Client: My target is a bacterial protein with an HxlR-type helix-turn-helix domain: MKQSILCPKFEKAVSLLSQRWTALVIYQMLESPQRFGEIQAAIGISGKVLSDRLKDMEQEELIKRDVYPETPVVIEYSLTEKGRSLETVLRDIENWSQDWIEIDRQSETGS

My starting binder is this nanobody: QVQLVESGGGLVQPGRSLRLSCAASGYTVSDFYNAWYRQAPGKQRELVASIDSNGGIDYADSVKGRFTISRDNGKNTVYLQMNSLKPEDTAVYYCNVVELDYWGQGTQVTVSS

Folding the sequences together gives this model.
């Protein structure tokens, strides 16, 4: 068996970004802080899955969760400096996809 | 789908206790920020007590030491134990899950001699 030549830090970064929804949640927060319902509506994720994902991302210090004692209480999620530093990575993924990914639009419309 | 049903309100004399219950369905109470609010006639709705998913608890200054928020994850229920009730505590009490923006119908608490 070949020994891995990948840097352990790179392997961890790839593992983090390959978790379903993680990149999309970060992408949703690039412009502004978001409330739970805004993220859920934008990416079409179930509340249970979003709750679990946000907890994991907070533990990884990619996002922060702020509680404002307004009436009613407001909870917002925003990118940390660590999370925001992934913007250029996500933009490069997006640019690459525009060049190389094909989507079958006729089968989706059926019409 | 999500439902919040409050119970336990009523008419009591000052100094007595009540326990409010908020039975939740359609979500797991330990995953979210759950709160009790109250609204007295002619006043704005105010936060009374909250319990966050990590177990962090906050109280309004006017109720600290008298009210206790808790949850029972086995029953998927959030409680508000209200001790040493005062006439100023008279209000409709609502439970709320903040992230999902759902509210119960409210339960009336009246403290009067």
């Amino acid at each position: 068996m070949k020994q891995s030549i990948l840097c352990p830090k790179f392997e961890k970064a790839v593992s983090l970004l390959s978790q379903r929804w993680t990149a999309l949640v970060i992408y949703q927060m690039l412009e502004s802080p978001q409330r739970f319902g805004e993220i859920q509506a934008a990416i079409g994720i179930s509340g249970k899955v979003l709750s679990d994902r946000l907890k994991d991302m907070e533990q990884e210090e990619l996002i922060k969760r702020d509680v404002y004692p307004e009436t009613p209480v407001v909870i917002e999620y925003s990118l940390t400096e660590k999370g925001r530093s992934l913007e250029t990575v996500l933009r490069d993924i997006e640019n690459w996809s525009q060049d190389w990914i094909e989507i079958d639009r006729q089968s989706e419309t059926g019409s | 789908q999500v439902q919040l049903v409050e119970s336990g309100g009523g008419l009591v004399q000052p100094g007595r206790s009540l326990r409010l219950s908020c039975a939740a369905s359609g979500y797991t109470v330990s995953d979210f920020y759950n709160a009790w609010y109250r609204q007295a006639p002619g006043k704005q709705r105010e936060l009374v007590a909250s319990i966050d998913s990590n177990g962090g608890i906050d109280y309004a200054d006017s109720v600290k030491g008298r009210f206790t928020i808790s949850r029972d994850n086995g029953k998927n229920t959030v409680y508000l134990q209200m001790n040493s009730l005062k006439p100023e505590d008279t209000a409709v009490y609502y439970c709320n899950v903040v992230e999902l923006d759902y509210w119960g119908q409210g339960t009336q608490v009246t403290v009067s001699s």

Numbering sequentially along each chain, with no antibody scheme, how does it sit?

Consultant: The structures and outcomes I describe come from a computer model, so they are plausible but unconfirmed by measurement. On the target's helices, the nanobody's CDR1 loop sets Asp31 against Lys48 and Lys55, and Phe32 against Phe36 and Ser51. Its CDR3 residues Glu99 and Leu100 also touch Phe36.

The target's strands and adjoining loop offer a hydrophobic patch of Val67, Pro72, Val73 and Ile75. The binder covers it with Tyr33, Val98 and the framework residues Tyr37, Leu47 and Trp103. Nearby, the target's Arg65 forms salt bridges with the binder's Asp52 and Glu99. This design is our reference until a candidate improves on it.

Client: What about serine in place of Gly56 and threonine in place of Ile57? Neither CDR2 residue has a steady target contact.

Consultant: That candidate is predicted to bind far worse, and the model cannot place it reliably. Contacts don't explain this. Glycine permits unusual backbone angles, so the loop's shape may suffer, but either mutation could be responsible.

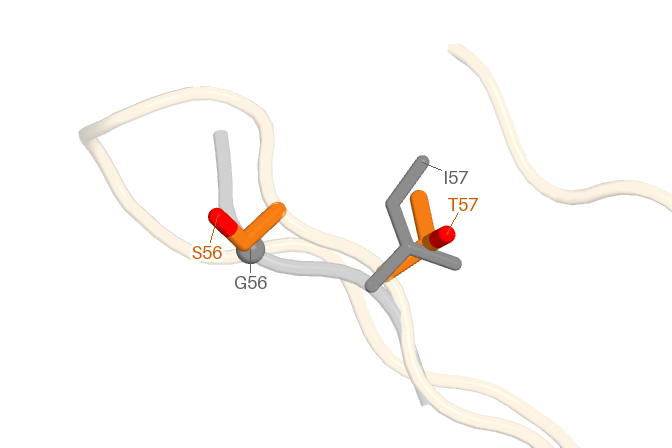
Serine in place of Gly56 and threonine in place of Ile57, overlaid on the earlier pose, with old side chains gray, new ones orange and no target residue (otherwise blue) near enough to draw. Throughout, dashed lines are the polar contacts of just the one model drawn; the text follows the consensus of the predictions, so the two can differ.

Client: Suppose we put asparagine in place of Asp31 and tyrosine in place of Phe32. The aspartate pairs with the two target lysines, close to the target's like-charged Asp52, and the ring rests on Phe36 and Ser51.

Consultant: Predicted binding is much worse, with no dependable pose. Asparagine gives up the charge that suits the lysines, while tyrosine adds a hydroxyl that may not fit. I can't separate the two.

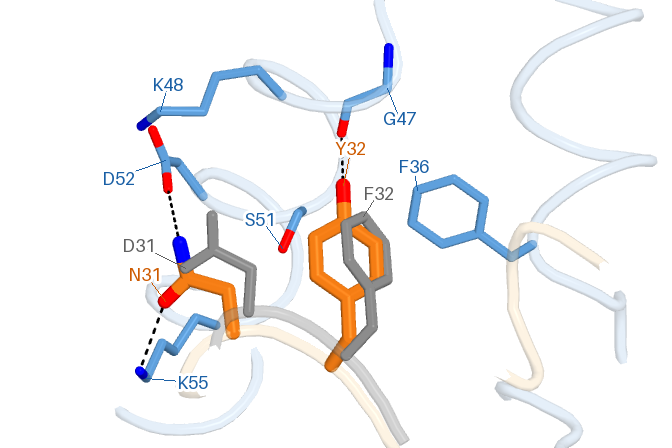
Asparagine in place of Asp31 and tyrosine in place of Phe32, with target residues including Phe36, Lys48, Ser51 and Lys55.

Client: And glutamate in place of the binder's Asp52, which pairs with the target's Arg65?

Consultant: It is predicted to bind worse, and its placement is uncertain. The charge is unchanged, so the extra carbon probably leaves the carboxylate poorly positioned.

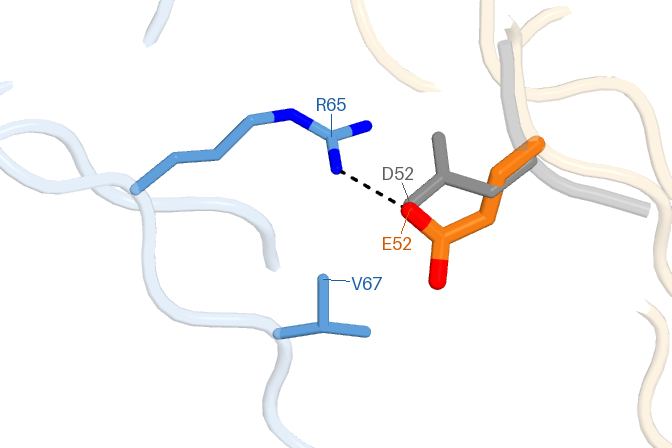
Glutamate in place of the binder's Asp52, beside the target's Arg65 and Val67.

Client: How about glutamate in place of Asp31, the partner of the target's Lys48 and Lys55?

Consultant: The model expects far worse binding and settles on no clear arrangement. Negative charge alone seems insufficient: aspartate's shorter reach may let it meet both lysines beside the target's own Asp52.

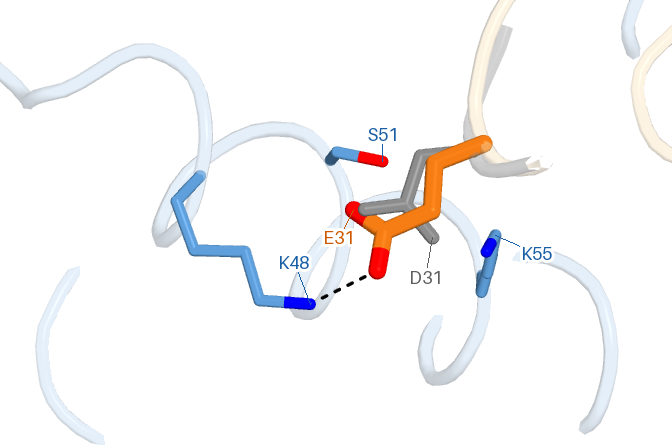
Glutamate in place of Asp31, with the target's Lys48, Ser51 and Lys55.

Client: Take glutamine in place of Tyr33 with alanine in place of Val98. Both original residues touch the target's Val73 and Ile75, and the tyrosine also reaches Val67.

Consultant: This pair is predicted to bind far worse, without a trustworthy pose. Together the mutations remove much of the nonpolar surface covering that patch, which is a likely cause.

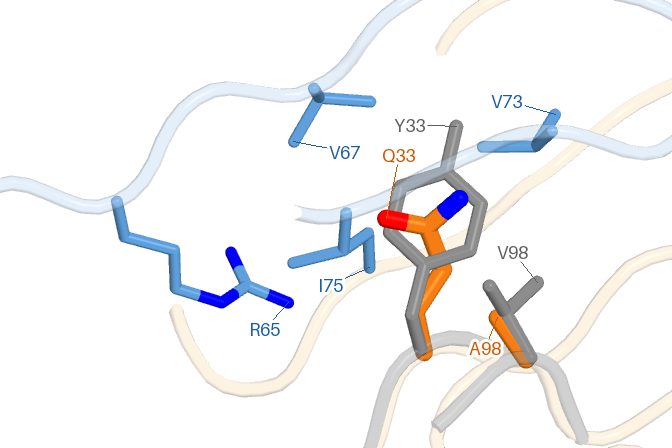
Glutamine in place of Tyr33 and alanine in place of Val98, overlaid on the earlier pose near the target's Val67, Val73 and Ile75.

Client: What of glycine in place of Asp31 and arginine in place of Tyr33, the residues on the lysine pair and the hydrophobic patch respectively?

Consultant: Far worse binding is predicted, and no convincing complex emerges. Glycine cannot make the salt bridges, and arginine brings a positive charge to a greasy surface near the target's Arg65. Either could be costly.

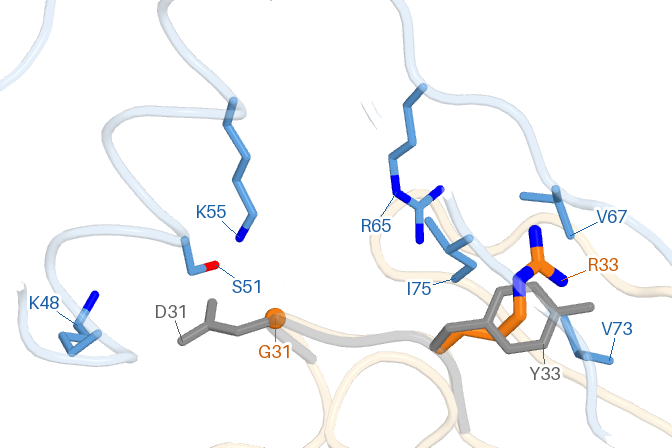
Glycine in place of Asp31 and arginine in place of Tyr33, overlaid on the earlier pose with the target's Lys48, Lys55, Arg65 and Val67.

Client: Consider just lysine in place of Tyr33, over the target's Val67, Val73 and Ile75.

Consultant: It is predicted to bind much worse, with its position unresolved. A flexible, charged chain is presumably a poor substitute for a broad ring on those hydrophobic residues.

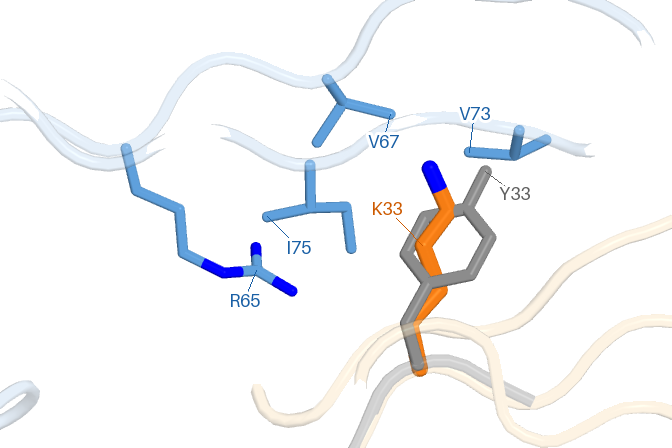
Lysine in place of Tyr33, overlaid on the earlier pose with the target's Arg65, Val67, Val73 and Ile75.

Client: What happens with methionine in place of Phe32 and serine in place of Tyr33? One ring lies on the target's Phe36 and Ser51, the other on the hydrophobic patch.

Consultant: The candidate is predicted to bind worse, and the model is unsure where it sits. Losing both rings probably loosens the fit of CDR1, though I can't apportion the loss.

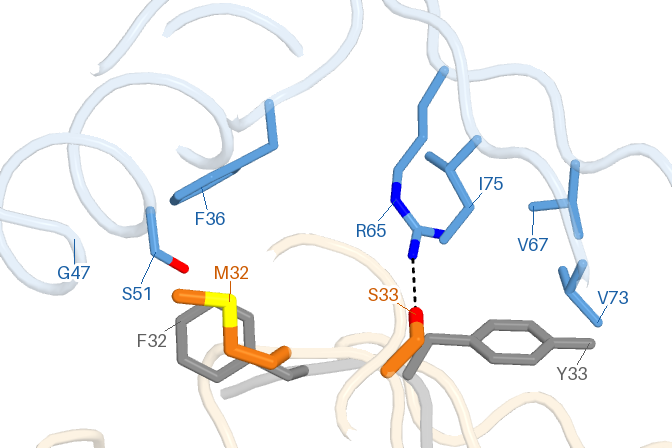
Methionine in place of Phe32 and serine in place of Tyr33, with target residues including Phe36, Ser51, Val67 and Ile75.

Client: At those same two contacts, what about leucine in place of Phe32 and valine in place of Tyr33?

Consultant: Predicted binding is worse here too, again with no reliable pose. Both replacements are hydrophobic, which suggests that size and shape matter for at least one of these positions.

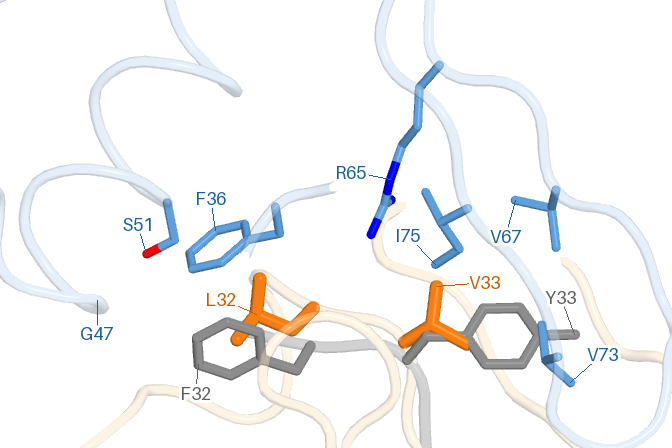
Leucine in place of Phe32 and valine in place of Tyr33, with target residues including Phe36, Ser51, Val73 and Ile75.

Client: And threonine in place of Val98, where CDR3 meets the target's Val73 and Ile75?

Consultant: That is predicted to bind better, so it becomes the reference. Threonine has nearly valine's branched shape and keeps both contacts. Its hydroxyl may suit a partly exposed spot, but no new contact explains the gain.

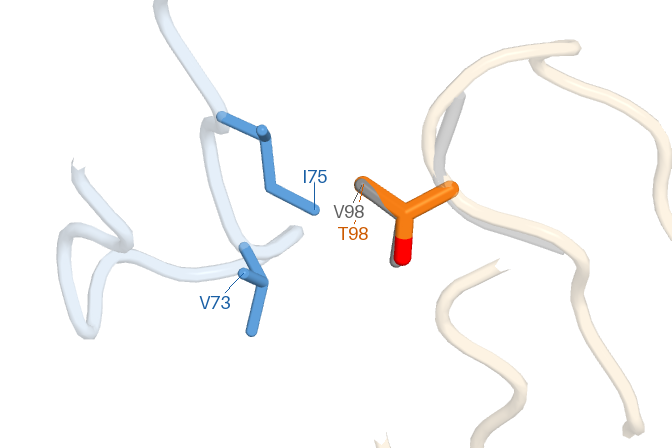
Threonine in place of Val98, against the target's Val73 and Ile75.

Client: With Thr98 kept, take methionine in place of Tyr33 and histidine in place of Asn34. The tyrosine covers the hydrophobic patch, while the asparagine has no lasting target contact.

Consultant: The prediction is far worse binding, with no well-defined complex. Methionine may cover the patch less well, or histidine may disturb CDR1.

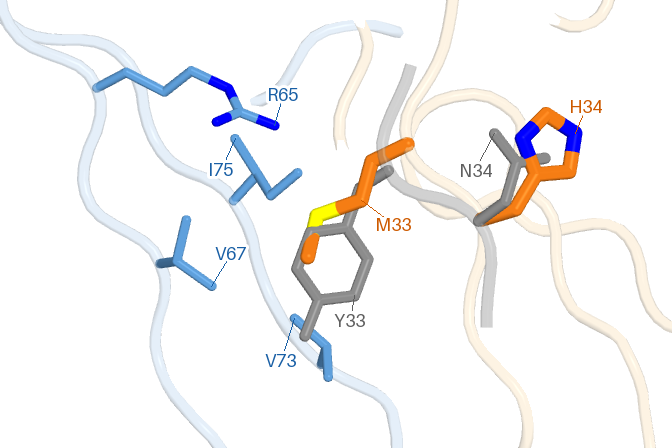
Methionine in place of Tyr33 and histidine in place of Asn34, near the target's Arg65, Val67, Val73 and Ile75.

Client: What about methionine in place of Tyr33 alone, facing the same Val67, Val73 and Ile75?

Consultant: It too is predicted to bind far worse and cannot be placed with confidence. So this mutation causes a loss without the histidine. In these surroundings, a flexible chain may hold the binder less firmly than the ring.

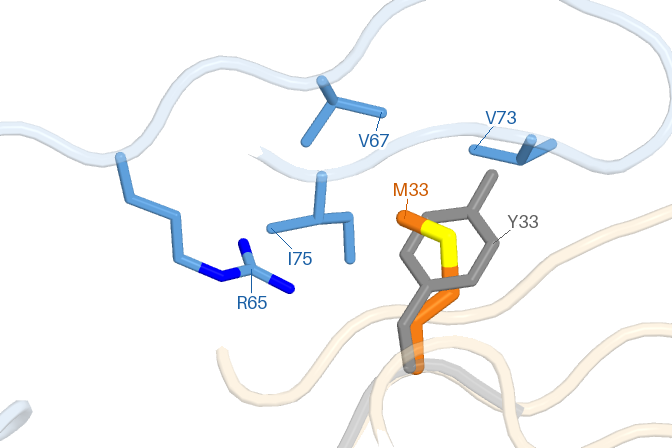
Methionine in place of Tyr33, with the target's Arg65, Val67, Val73 and Ile75.

Client: Now combine methionine in place of Tyr33, on that patch, with arginine in place of Ser53, a CDR2 residue that only grazes the target's Arg65.

Consultant: This candidate is predicted to bind far better and becomes the reference. Met33 retains the tyrosine's contacts. Arg53 lies against the target's Lys55 and Arg65 and forms a salt bridge with its Glu58, which plausibly outweighs the like charge of Arg65.

Since methionine alone loses, arginine makes the difference, perhaps by anchoring the pose. No candidate pairs Arg53 with Tyr33, so I can't say whether methionine helps or is merely tolerated.

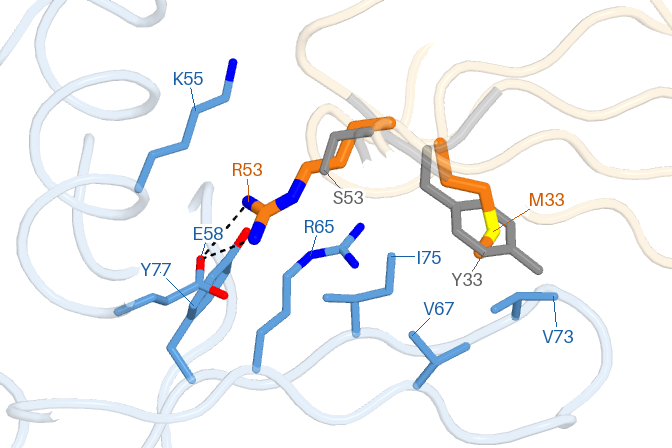
Methionine in place of Tyr33 and arginine in place of Ser53, with target residues including Lys55, Glu58, Arg65, Val67 and Ile75.

Client: Keeping Met33, Arg53 and Thr98, what about arginine in place of Phe32, which touches the target's Phe36 and Ser51?

Consultant: Much worse binding is predicted, and the pose becomes uncertain. The mutation trades contact between aromatic rings for a positive charge near a lysine-bearing helix, probably a poor match.

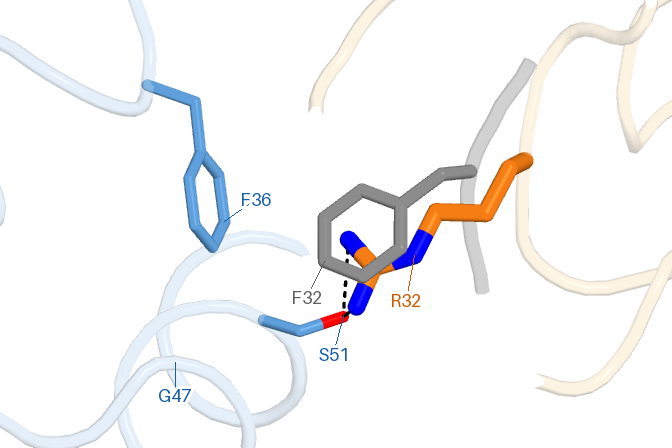
Arginine in place of Phe32, with the target's Phe36, Gly47 and Ser51.

Client: Consider methionine in place of Phe32 and aspartate in place of Glu99. Both original residues touch the target's Phe36. The ring also meets Ser51, and the glutamate touches Ile75 and pairs with Arg65.

Consultant: It is predicted to bind far worse. Met32 keeps Phe36 but loses Ser51. Asp99 keeps Arg65 and Ile75 and gains a hydrogen bond to the target's Tyr77, but leaves Phe36. Elsewhere, the binder's Asp101 gains a salt bridge to the target's Arg35, while Met33 loses Val73. I infer that the new polar contacts don't repay the lost packing.

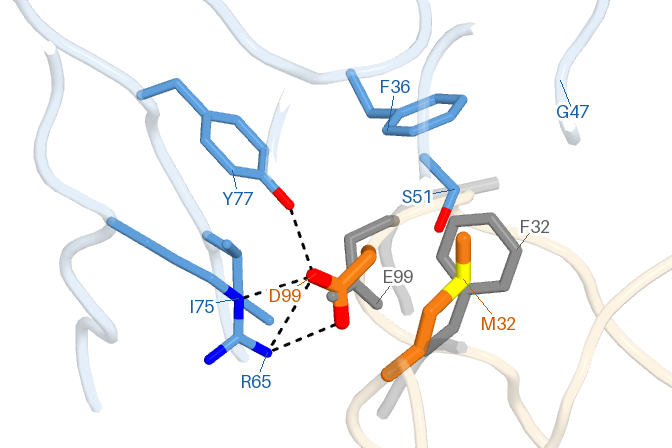
Methionine in place of Phe32 and aspartate in place of Glu99, with target residues including Phe36, Ser51, Arg65, Ile75 and Tyr77.

Client: How about aspartate in place of Thr28, a CDR1 residue with no consistent target contact?

Consultant: It is predicted to bind about as well, so the reference stands. Asp28 forms a salt bridge with the target's Lys48. That lysine already has a partner in Asp31, so another may add little.

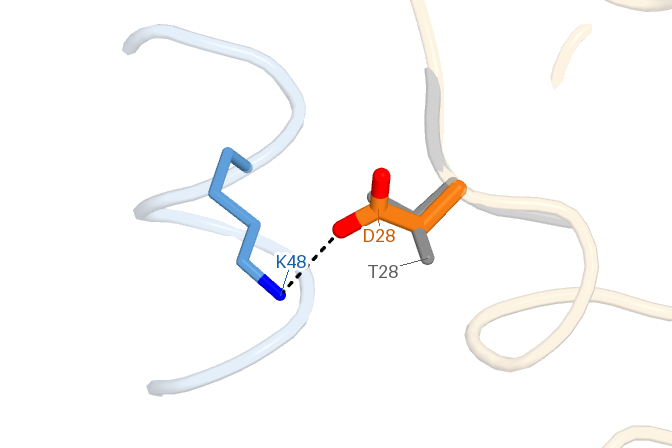
Aspartate in place of Thr28, beside the target's Lys48.

Client: And glutamate in place of Asp31, at the lysine pair, with tryptophan in place of Met33, on the hydrophobic patch?

Consultant: The model predicts far worse binding and finds no credible placement. Glutamate was already unfavorable here in the starting design. Tryptophan may be too bulky, but its own effect is unknown.

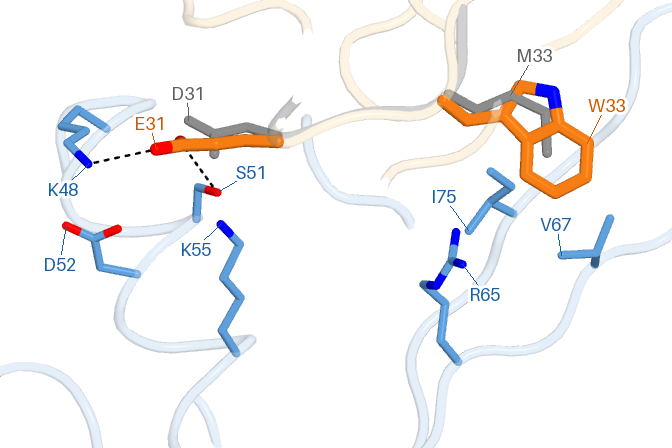
Glutamate in place of Asp31 and tryptophan in place of Met33, with target residues including Lys48, Lys55, Val67 and Ile75.

Client: What about aspartate in place of Thr28 together with histidine in place of Asn34? Neither touches the target steadily in the reference.

Consultant: Predicted binding is essentially unchanged, and the reference stays. Asp28 again pairs with the target's Lys48, and the binder's Tyr37 picks up the target's Thr71. His34 makes no steady contact and appears to be tolerated here.

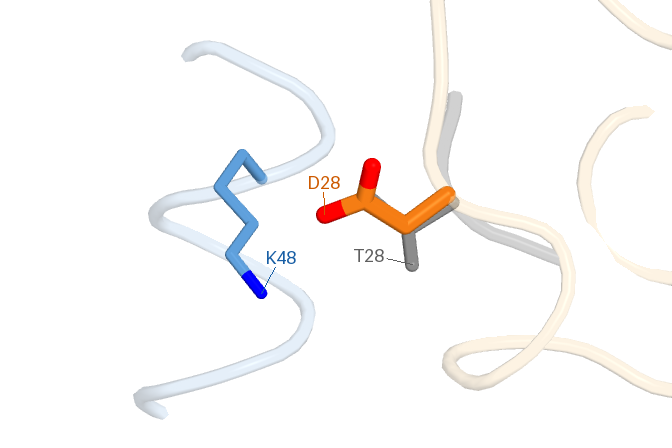
Aspartate in place of Thr28 in this candidate, with the target's Lys48.

Client: Which design comes out best overall?

Consultant: The one carrying Met33, Arg53 and Thr98. It has a confidently modelled interface and is predicted to bind far better than the start: QVQLVESGGGLVQPGRSLRLSCAASGYTVSDFMNAWYRQAPGKQRELVASIDRNGGIDYADSVKGRFTISRDNGKNTVYLQMNSLKPEDTAVYYCNVTELDYWGQGTQVTVSS

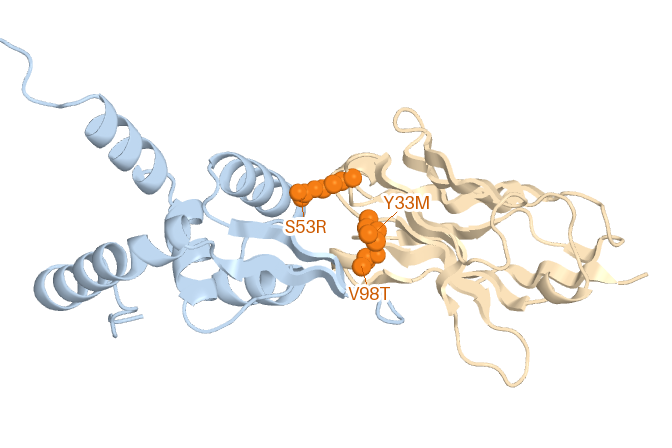
The whole final complex, with the target pale blue, the binder pale orange and the side chains that differ from the start as orange spheres.

Client: So what does this target want from a binder?

Consultant: The predictions favor short acidic side chains at binder positions 31 and 52, facing the target's lysine pair and Arg65 respectively. They favor arginine at 53, reaching the target's Glu58. Around the target's Phe36, the best design keeps phenylalanine at 32, glutamate at 99 and leucine at 100.

Over the hydrophobic patch, they favor threonine at 98 and an uncharged, largely nonpolar side chain at 33: tyrosine, or methionine when Arg53 accompanies it. The framework's Tyr37, Leu47 and Trp103 complete that cover, with Tyr37 hydrogen-bonding to the backbone of the target's Val73, though no candidate mutates them.

The predictions argue against lengthening either aspartate, putting positive charge at 32 or 33, or changing Gly56 and Ile57 together. They also give little reason to add a salt bridge to a target residue that already has a partner, or to gain one at the expense of close packing.